# Side chains at the interface of a minibinder and a CopC domain

The starting design is a 90-residue minibinder whose strands lie against those of its target, a CopC domain-containing protein from Gammaproteobacteria.

Target sequence: MSNRLLSKAALSAAILSIGIYSTAHAHSGGATLNPRGGNPSATALAAITCSKYTKLSEEPAKLIVQLRDISPPVEGLLLSVQIYKGTQAISITDPVSGDANYSPAVELNAGPGAYQVLLDKTAAGPRQFDLIWHCESAEGIHTETQINVRQFQ

Starting design: MKLDSVLVVVEDEDGDVLAQKIPAKKLKKIGDNEYQVDVKKPTKKDEFVTVLANFKNNAEEVGKLSKSTVKYTDEDGDEYTIPFLHRYVQ

Residues belong to the binder unless marked as the target's. On strand 2, Ala19 hydrogen-bonds through its backbone to target Thr43 and Gln151, while Val17 rests against target Leu45 and Arg150. Salt bridges join Glu11 to target Arg150, and Lys21 and Arg87 to target Asp120. Leu7 meets target Gln82, Leu118 and Asp120, and Val9, Thr50 and Leu52 gather at target Tyr84.

All structures and binding outcomes here are computational estimates, not measurements. Each variant builds on the running best, initially the starting design.

## Variant 1

Problem: What follows from tyrosine in place of Leu7, tryptophan in place of Val17, methionine in place of Thr50 and serine in place of Val89?

Solution: Predicted binding is greatly reduced, and no reliable pose emerges. Enlarging three interface side chains may overcrowd the contact surface.

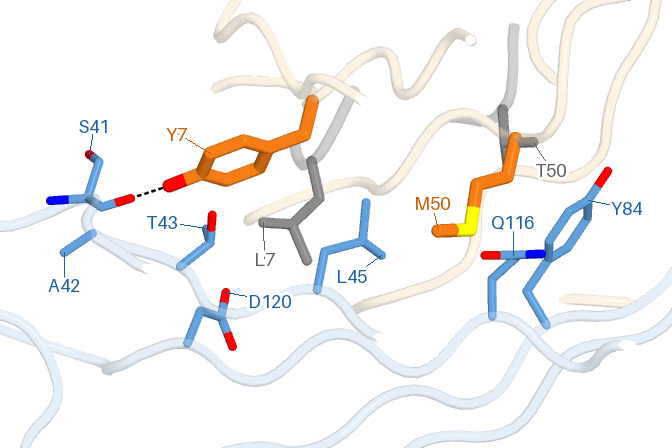
Tyr7 and Met50 near target Leu45, Tyr84 and Asp120, with old side chains gray, new ones orange and target residues blue. Dashes in these pictures mark polar contacts in a single prediction; the text follows the consensus of the predictions, so the two can differ.

## Variant 2

Problem: How do isoleucine in place of Val9, tryptophan in place of Glu11, serine in place of Ala19 and histidine in place of Val89 fare?

Solution: The variant ranks far worse and cannot be placed confidently. Tryptophan cannot form Glu11's salt bridge to target Arg150, one possible cause.

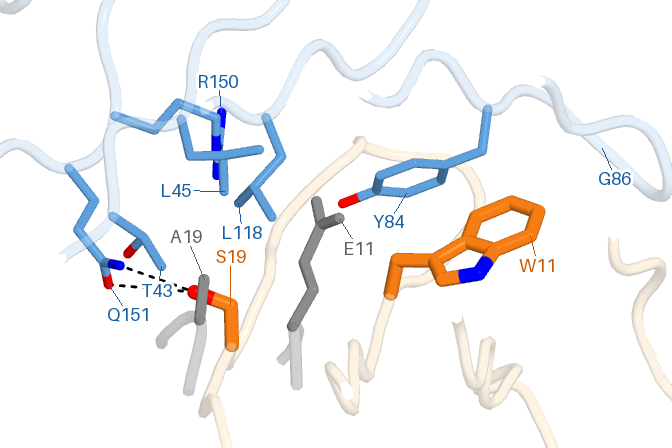
Ser19 and Trp11 with target Thr43, Arg150 and Gln151.

## Variant 3

Problem: What about tyrosine in place of Lys21 and valine in place of Tyr88?

Solution: This is a much poorer predicted binder, with no dependable pose. Tyr88 had no stable contact, so suspicion falls on removing the positive charge facing target Asp120.

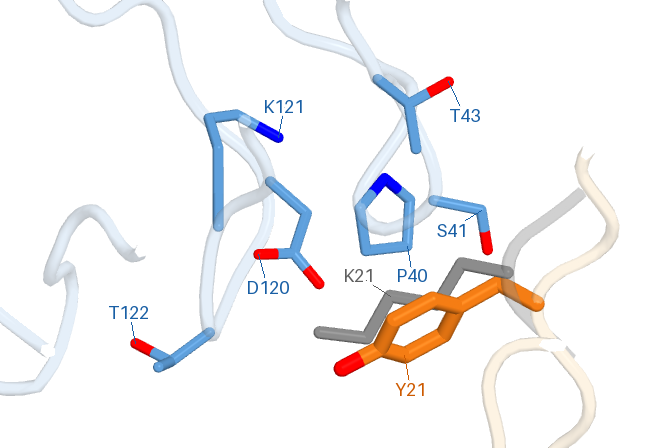
Tyr21 with target Ser41, Asp120 and Lys121.

## Variant 4

Problem: What comes of aspartate in place of Glu11, proline in place of Asp16, glutamate in place of Leu18 and serine in place of Leu85?

Solution: Predicted binding falls sharply, leaving the pose uncertain. Proline may distort strand 2, and the shorter aspartate may miss target Arg150.

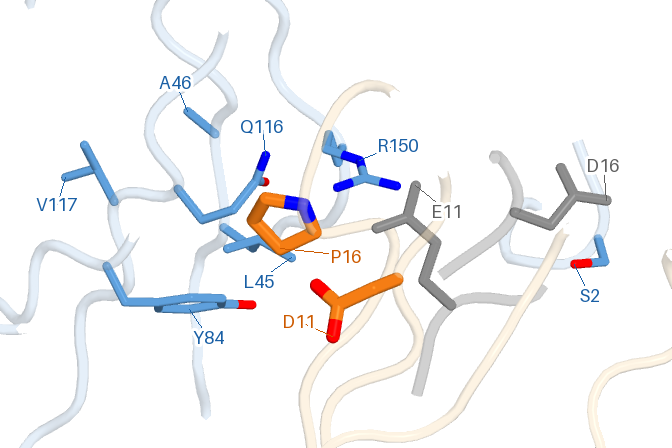
Pro16 and Asp11, overlaid on the earlier pose, with target Leu45 and Arg150.

## Variant 5

Problem: How do arginine in place of Lys21 and serine in place of Leu85 rank?

Solution: They rank worse. Arg21 keeps the salt bridge to target Asp120 but lacks lysine's hydrogen bonds to target Ser41 and Lys121. Ser85 only grazes target Ala89, and the binder shifts, separating Ala19 from its hydrogen-bond partner, target Thr43.

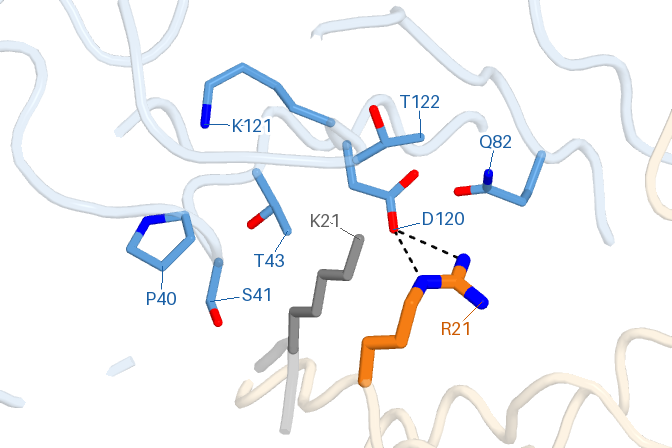
Arg21 with target Ser41, Asp120 and Lys121.

## Variant 6

Problem: What happens with glutamate in place of Val9 and arginine in place of Val89?

Solution: Predicted binding is much reduced, without a trustworthy pose. Val9 lay against target Tyr84, where burying a charge is probably costly.

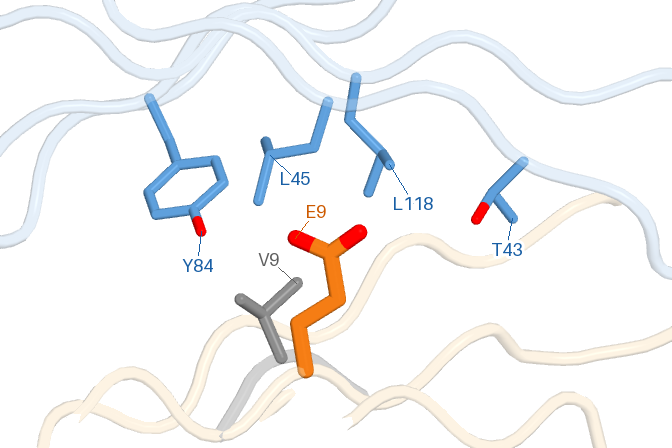
Glu9, overlaid on the earlier pose, with target Tyr84 and Leu118.

## Variant 7

Problem: What follows from methionine in place of Ser5 and threonine in place of Pro83?

Solution: The variant ranks far better and becomes the running best. Met5 only brushes target Gln82 and Asp120, while position 83 switches from target Thr87 to target Tyr84. The binder shifts, bringing Leu65 onto target Gln82, Ala89 and Ile90. This new packing plausibly outweighs Thr50 and Leu52 leaving target Tyr84.

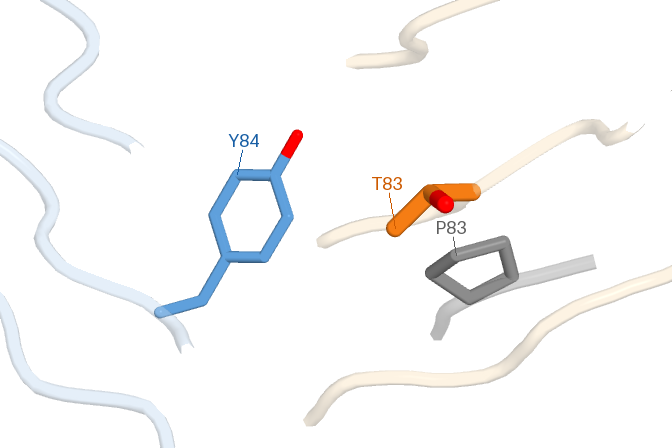
Thr83 with target Tyr84, the old binder overlaid on the new pose.

## Variant 8

Problem: What about asparagine in place of Glu11, isoleucine in place of Leu18, arginine in place of Gln20 and glutamate in place of Pro23?

Solution: It is a far poorer predicted binder, lacking a reliable pose. Three of these positions made only light contact, which points tentatively to removing Glu11's charge opposite target Arg150.

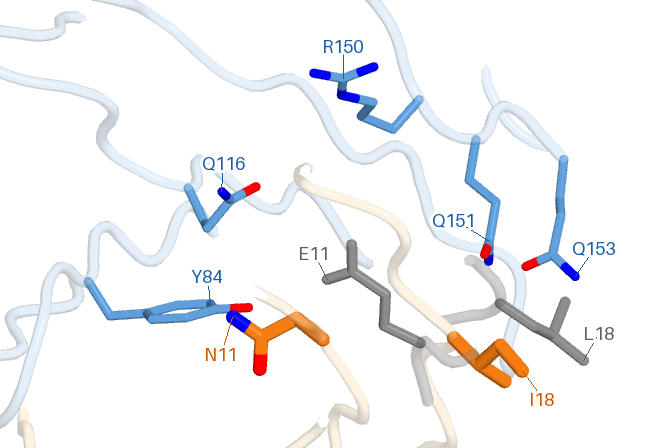
Asn11 and Ile18 with target Arg150, Gln151 and Gln153.

## Variant 9

Problem: How do leucine in place of Val9, lysine in place of both Glu11 and Gly15, and serine in place of Val17 fare?

Solution: They rank far worse, and no convincing complex is modelled. Both lysines may repel target Arg150, while serine offers target Leu45 little nonpolar surface.

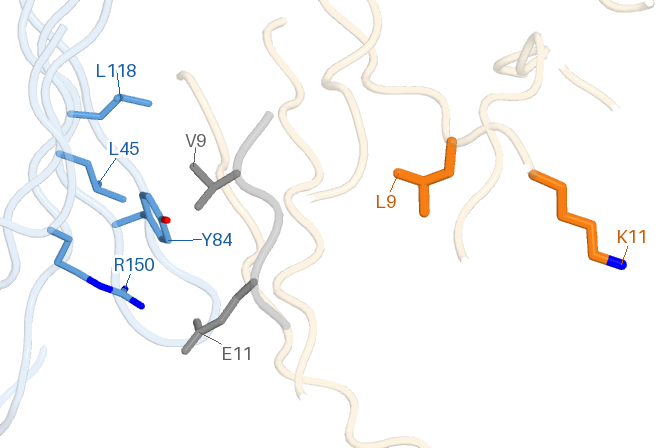
Leu9 and Lys11, overlaid on the earlier pose, with target Tyr84 and Arg150.

## Variant 10

Problem: What comes of phenylalanine in place of Leu7 and glutamine in place of Leu65?

Solution: Predicted binding is greatly reduced. Phe7 keeps leucine's partners, while Gln65 leaves target Gln82 but hydrogen-bonds to target Ala89 and Ser91. These contacts do not readily explain so large a drop.

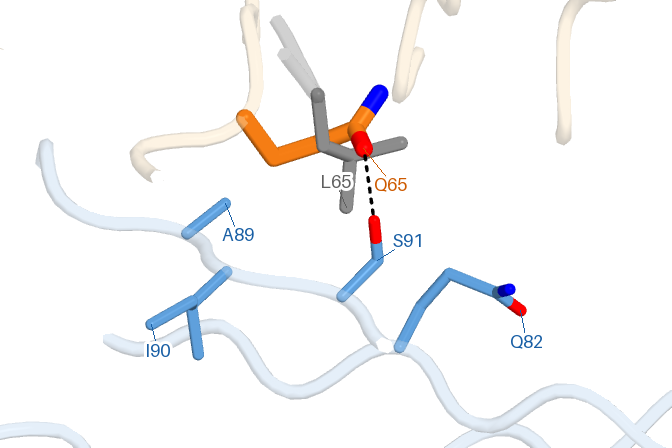
Gln65 with target Gln82, Ala89, Ile90 and Ser91.

## Variant 11

Problem: What happens with alanine in place of Met5 and isoleucine in place of Lys67?

Solution: Predicted binding is essentially unchanged, so the running best stays. Ile67 trades a hydrogen bond to target Gly86 for packing against target Thr87 and Ala89, and Ala5 gives up only faint contacts. Gains and losses may cancel.

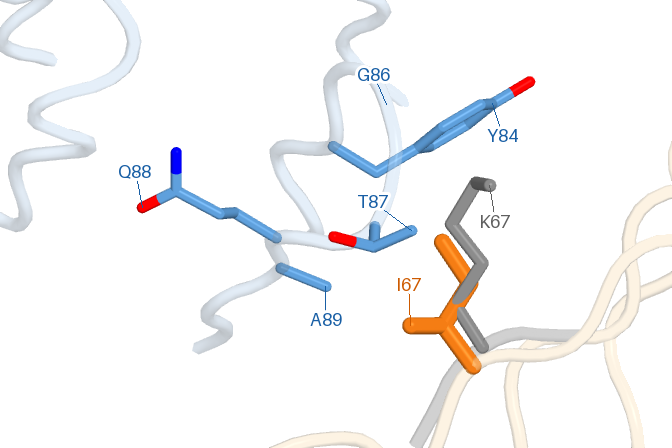
Ile67 with target Tyr84, Thr87 and Ala89.

## Variant 12

Problem: How do tyrosine in place of Glu11, histidine in place of Leu18, arginine in place of Lys21 and isoleucine in place of Leu65 rank?

Solution: They rank far worse, with the pose unresolved. Target Arg150 again loses its acidic partner, a plausible but unisolated cause.

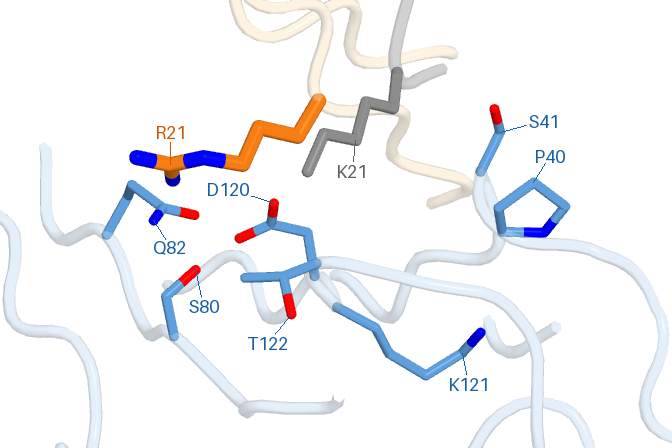
Arg21, overlaid on the earlier pose, with target Ser41 and Asp120.

## Variant 13

Problem: What about isoleucine in place of Val17 and lysine in place of Leu85?

Solution: This is a much poorer predicted binder. Ile17 retains valine's partners, but Lys85 abandons target Gln82 and Tyr84, and the binder shifts, undoing Leu65's packing. Putting a charge at position 85 seems the likelier cause.

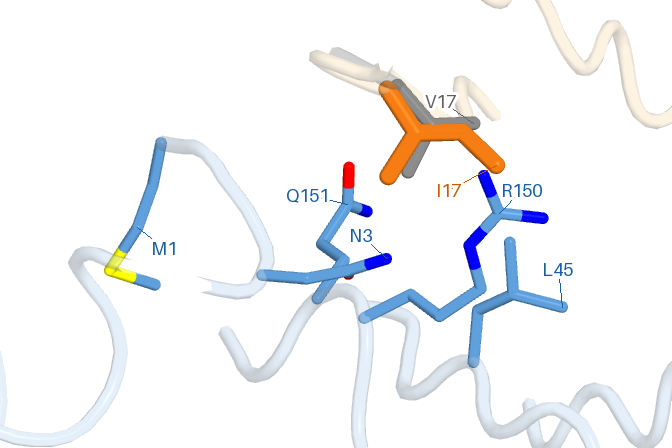
Ile17 with target Leu45, Arg150 and Gln151.

## Variant 14

Problem: What follows from isoleucine in place of Leu7, glutamate in place of Lys45, valine in place of Lys67 and arginine in place of Gln90?

Solution: Predicted binding is improved, and all four replacements carry forward. Ile7 holds target Leu118 and Asp120, Val67 holds target Tyr84, and Leu18 settles against target Gln151. Glu45 and Arg90 make no lasting contact. Compact nonpolar side chains may fit better, though no single replacement can be credited.

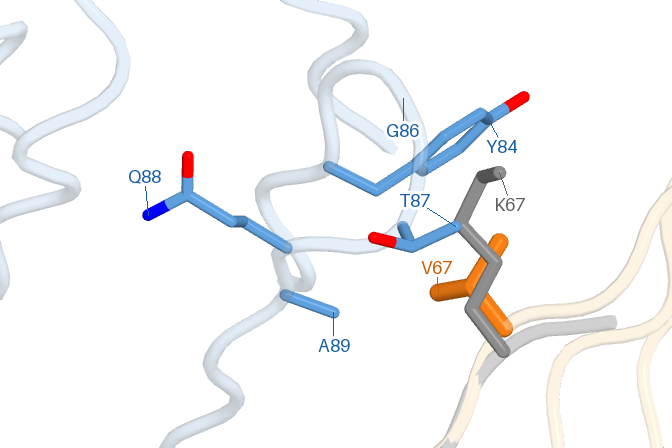
Val67 with target Tyr84, Gly86 and Thr87.

## Variant 15

Problem: How do arginine in place of Val17, glutamate in place of Leu18, and valine in place of both Ala19 and Leu65 fare?

Solution: The variant ranks far worse. Arg17 puts a positive charge beside target Arg150, and Glu11's salt bridge disappears, suggesting repulsion. Glu18 also scarcely reaches target Gln151.

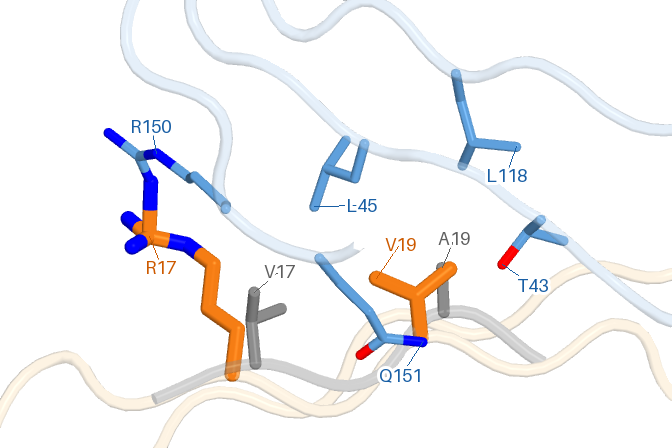
Val19 and Arg17 with target Leu45, Arg150 and Gln151.

## Variant 16

Problem: What comes of serine in place of Met5, lysine in place of Glu45, and alanine in place of both Leu27 and Leu65?

Solution: Predicted binding drops steeply. Leu65 spanned target Gln82, Ala89, Ile90 and Ser91, whereas alanine just skims target Ala89. Ser5 also loses target Gln82, so reduced packing probably contributes.

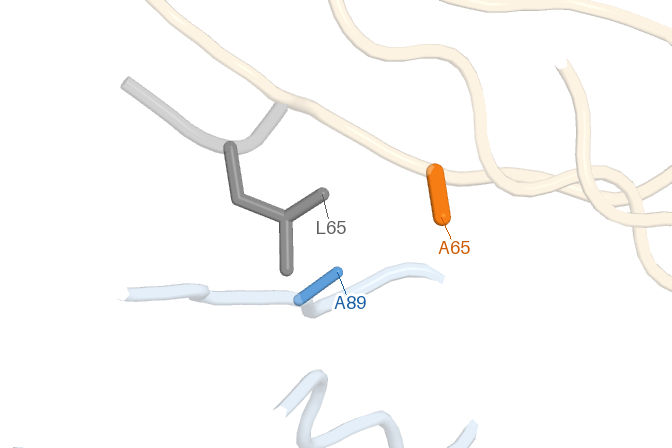
Ala65 with target Ala89, the old binder overlaid on the new pose.

## Variant 17

Problem: What about tryptophan in place of Glu11, aspartate in place of Val17, methionine in place of Val67 and leucine in place of Thr83?

Solution: It ranks far worse and finds no credible pose. Losing the salt bridge to target Arg150 and placing a charge by target Leu45 could both matter.

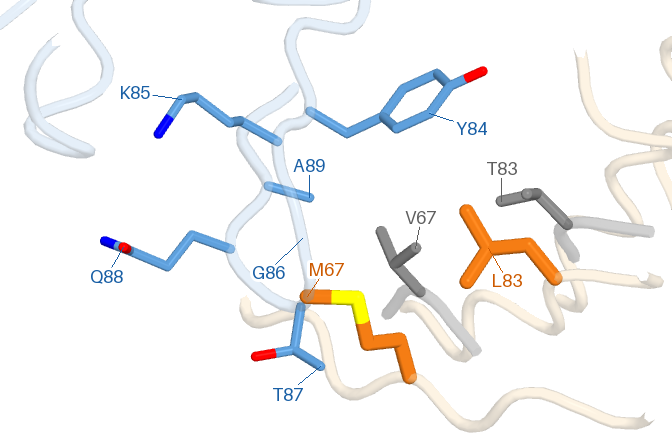
Met67 and Leu83, overlaid on the earlier pose, with target Tyr84 and Thr87.

## Variant 18

Problem: What happens with isoleucine in place of Val17, phenylalanine in place of Leu18, arginine in place of Lys21 and valine in place of Leu65?

Solution: This better predicted binder becomes the running best. Ile17 adds target Gln151, Phe18 moves onto target Gln153, and Ala19 gains a backbone hydrogen bond there. Arg21 pairs backbones with target Ser41 and still bridges to target Asp120. A better-anchored strand 2 may offset Val65 retaining only target Ala89.

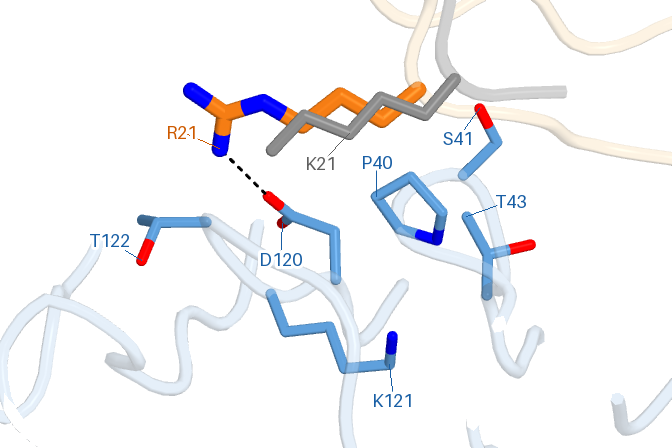
Arg21 with target Ser41, Thr43 and Asp120.

## What this target wants

Variant 18 is the overall best and ranks far better than the start, combining the replacements of variants 7, 14 and 18.

Final design: MKLDMVIVVVEDEDGDIFAQRIPAKKLKKIGDNEYQVDVKKPTKEDEFVTVLANFKNNAEEVGKVSVSTVKYTDEDGDEYTITFLHRYVR

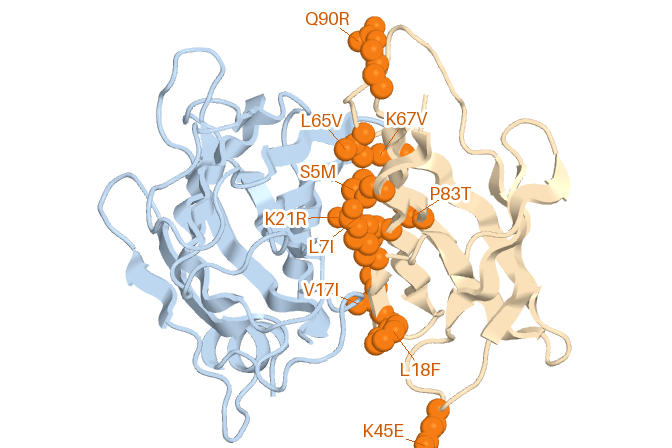
The final complex, target pale blue and binder pale orange, with side chains that differ from the start as orange spheres.

The predictions favor a strand held by backbone hydrogen bonds at positions 19 and 21, flanked by complementary charges: Glu11 for target Arg150, and lysine or arginine at 21 for target Asp120.

They also favor nonpolar packing: Ile7 against target Leu118, Ile17 against target Leu45, Phe18 against target Gln153, leucine or valine at 65 against target Ala89, and Val67 and Leu85 against target Tyr84. Context matters, since Ile17, Arg21 and Val65 also appear in poorer variants.

The predictions disfavor replacing Glu11, putting charged or polar side chains at 9, 17 or 85, placing aromatics at 7, and shrinking position 65 to alanine. Because every variant combines replacements, these preferences remain inferences.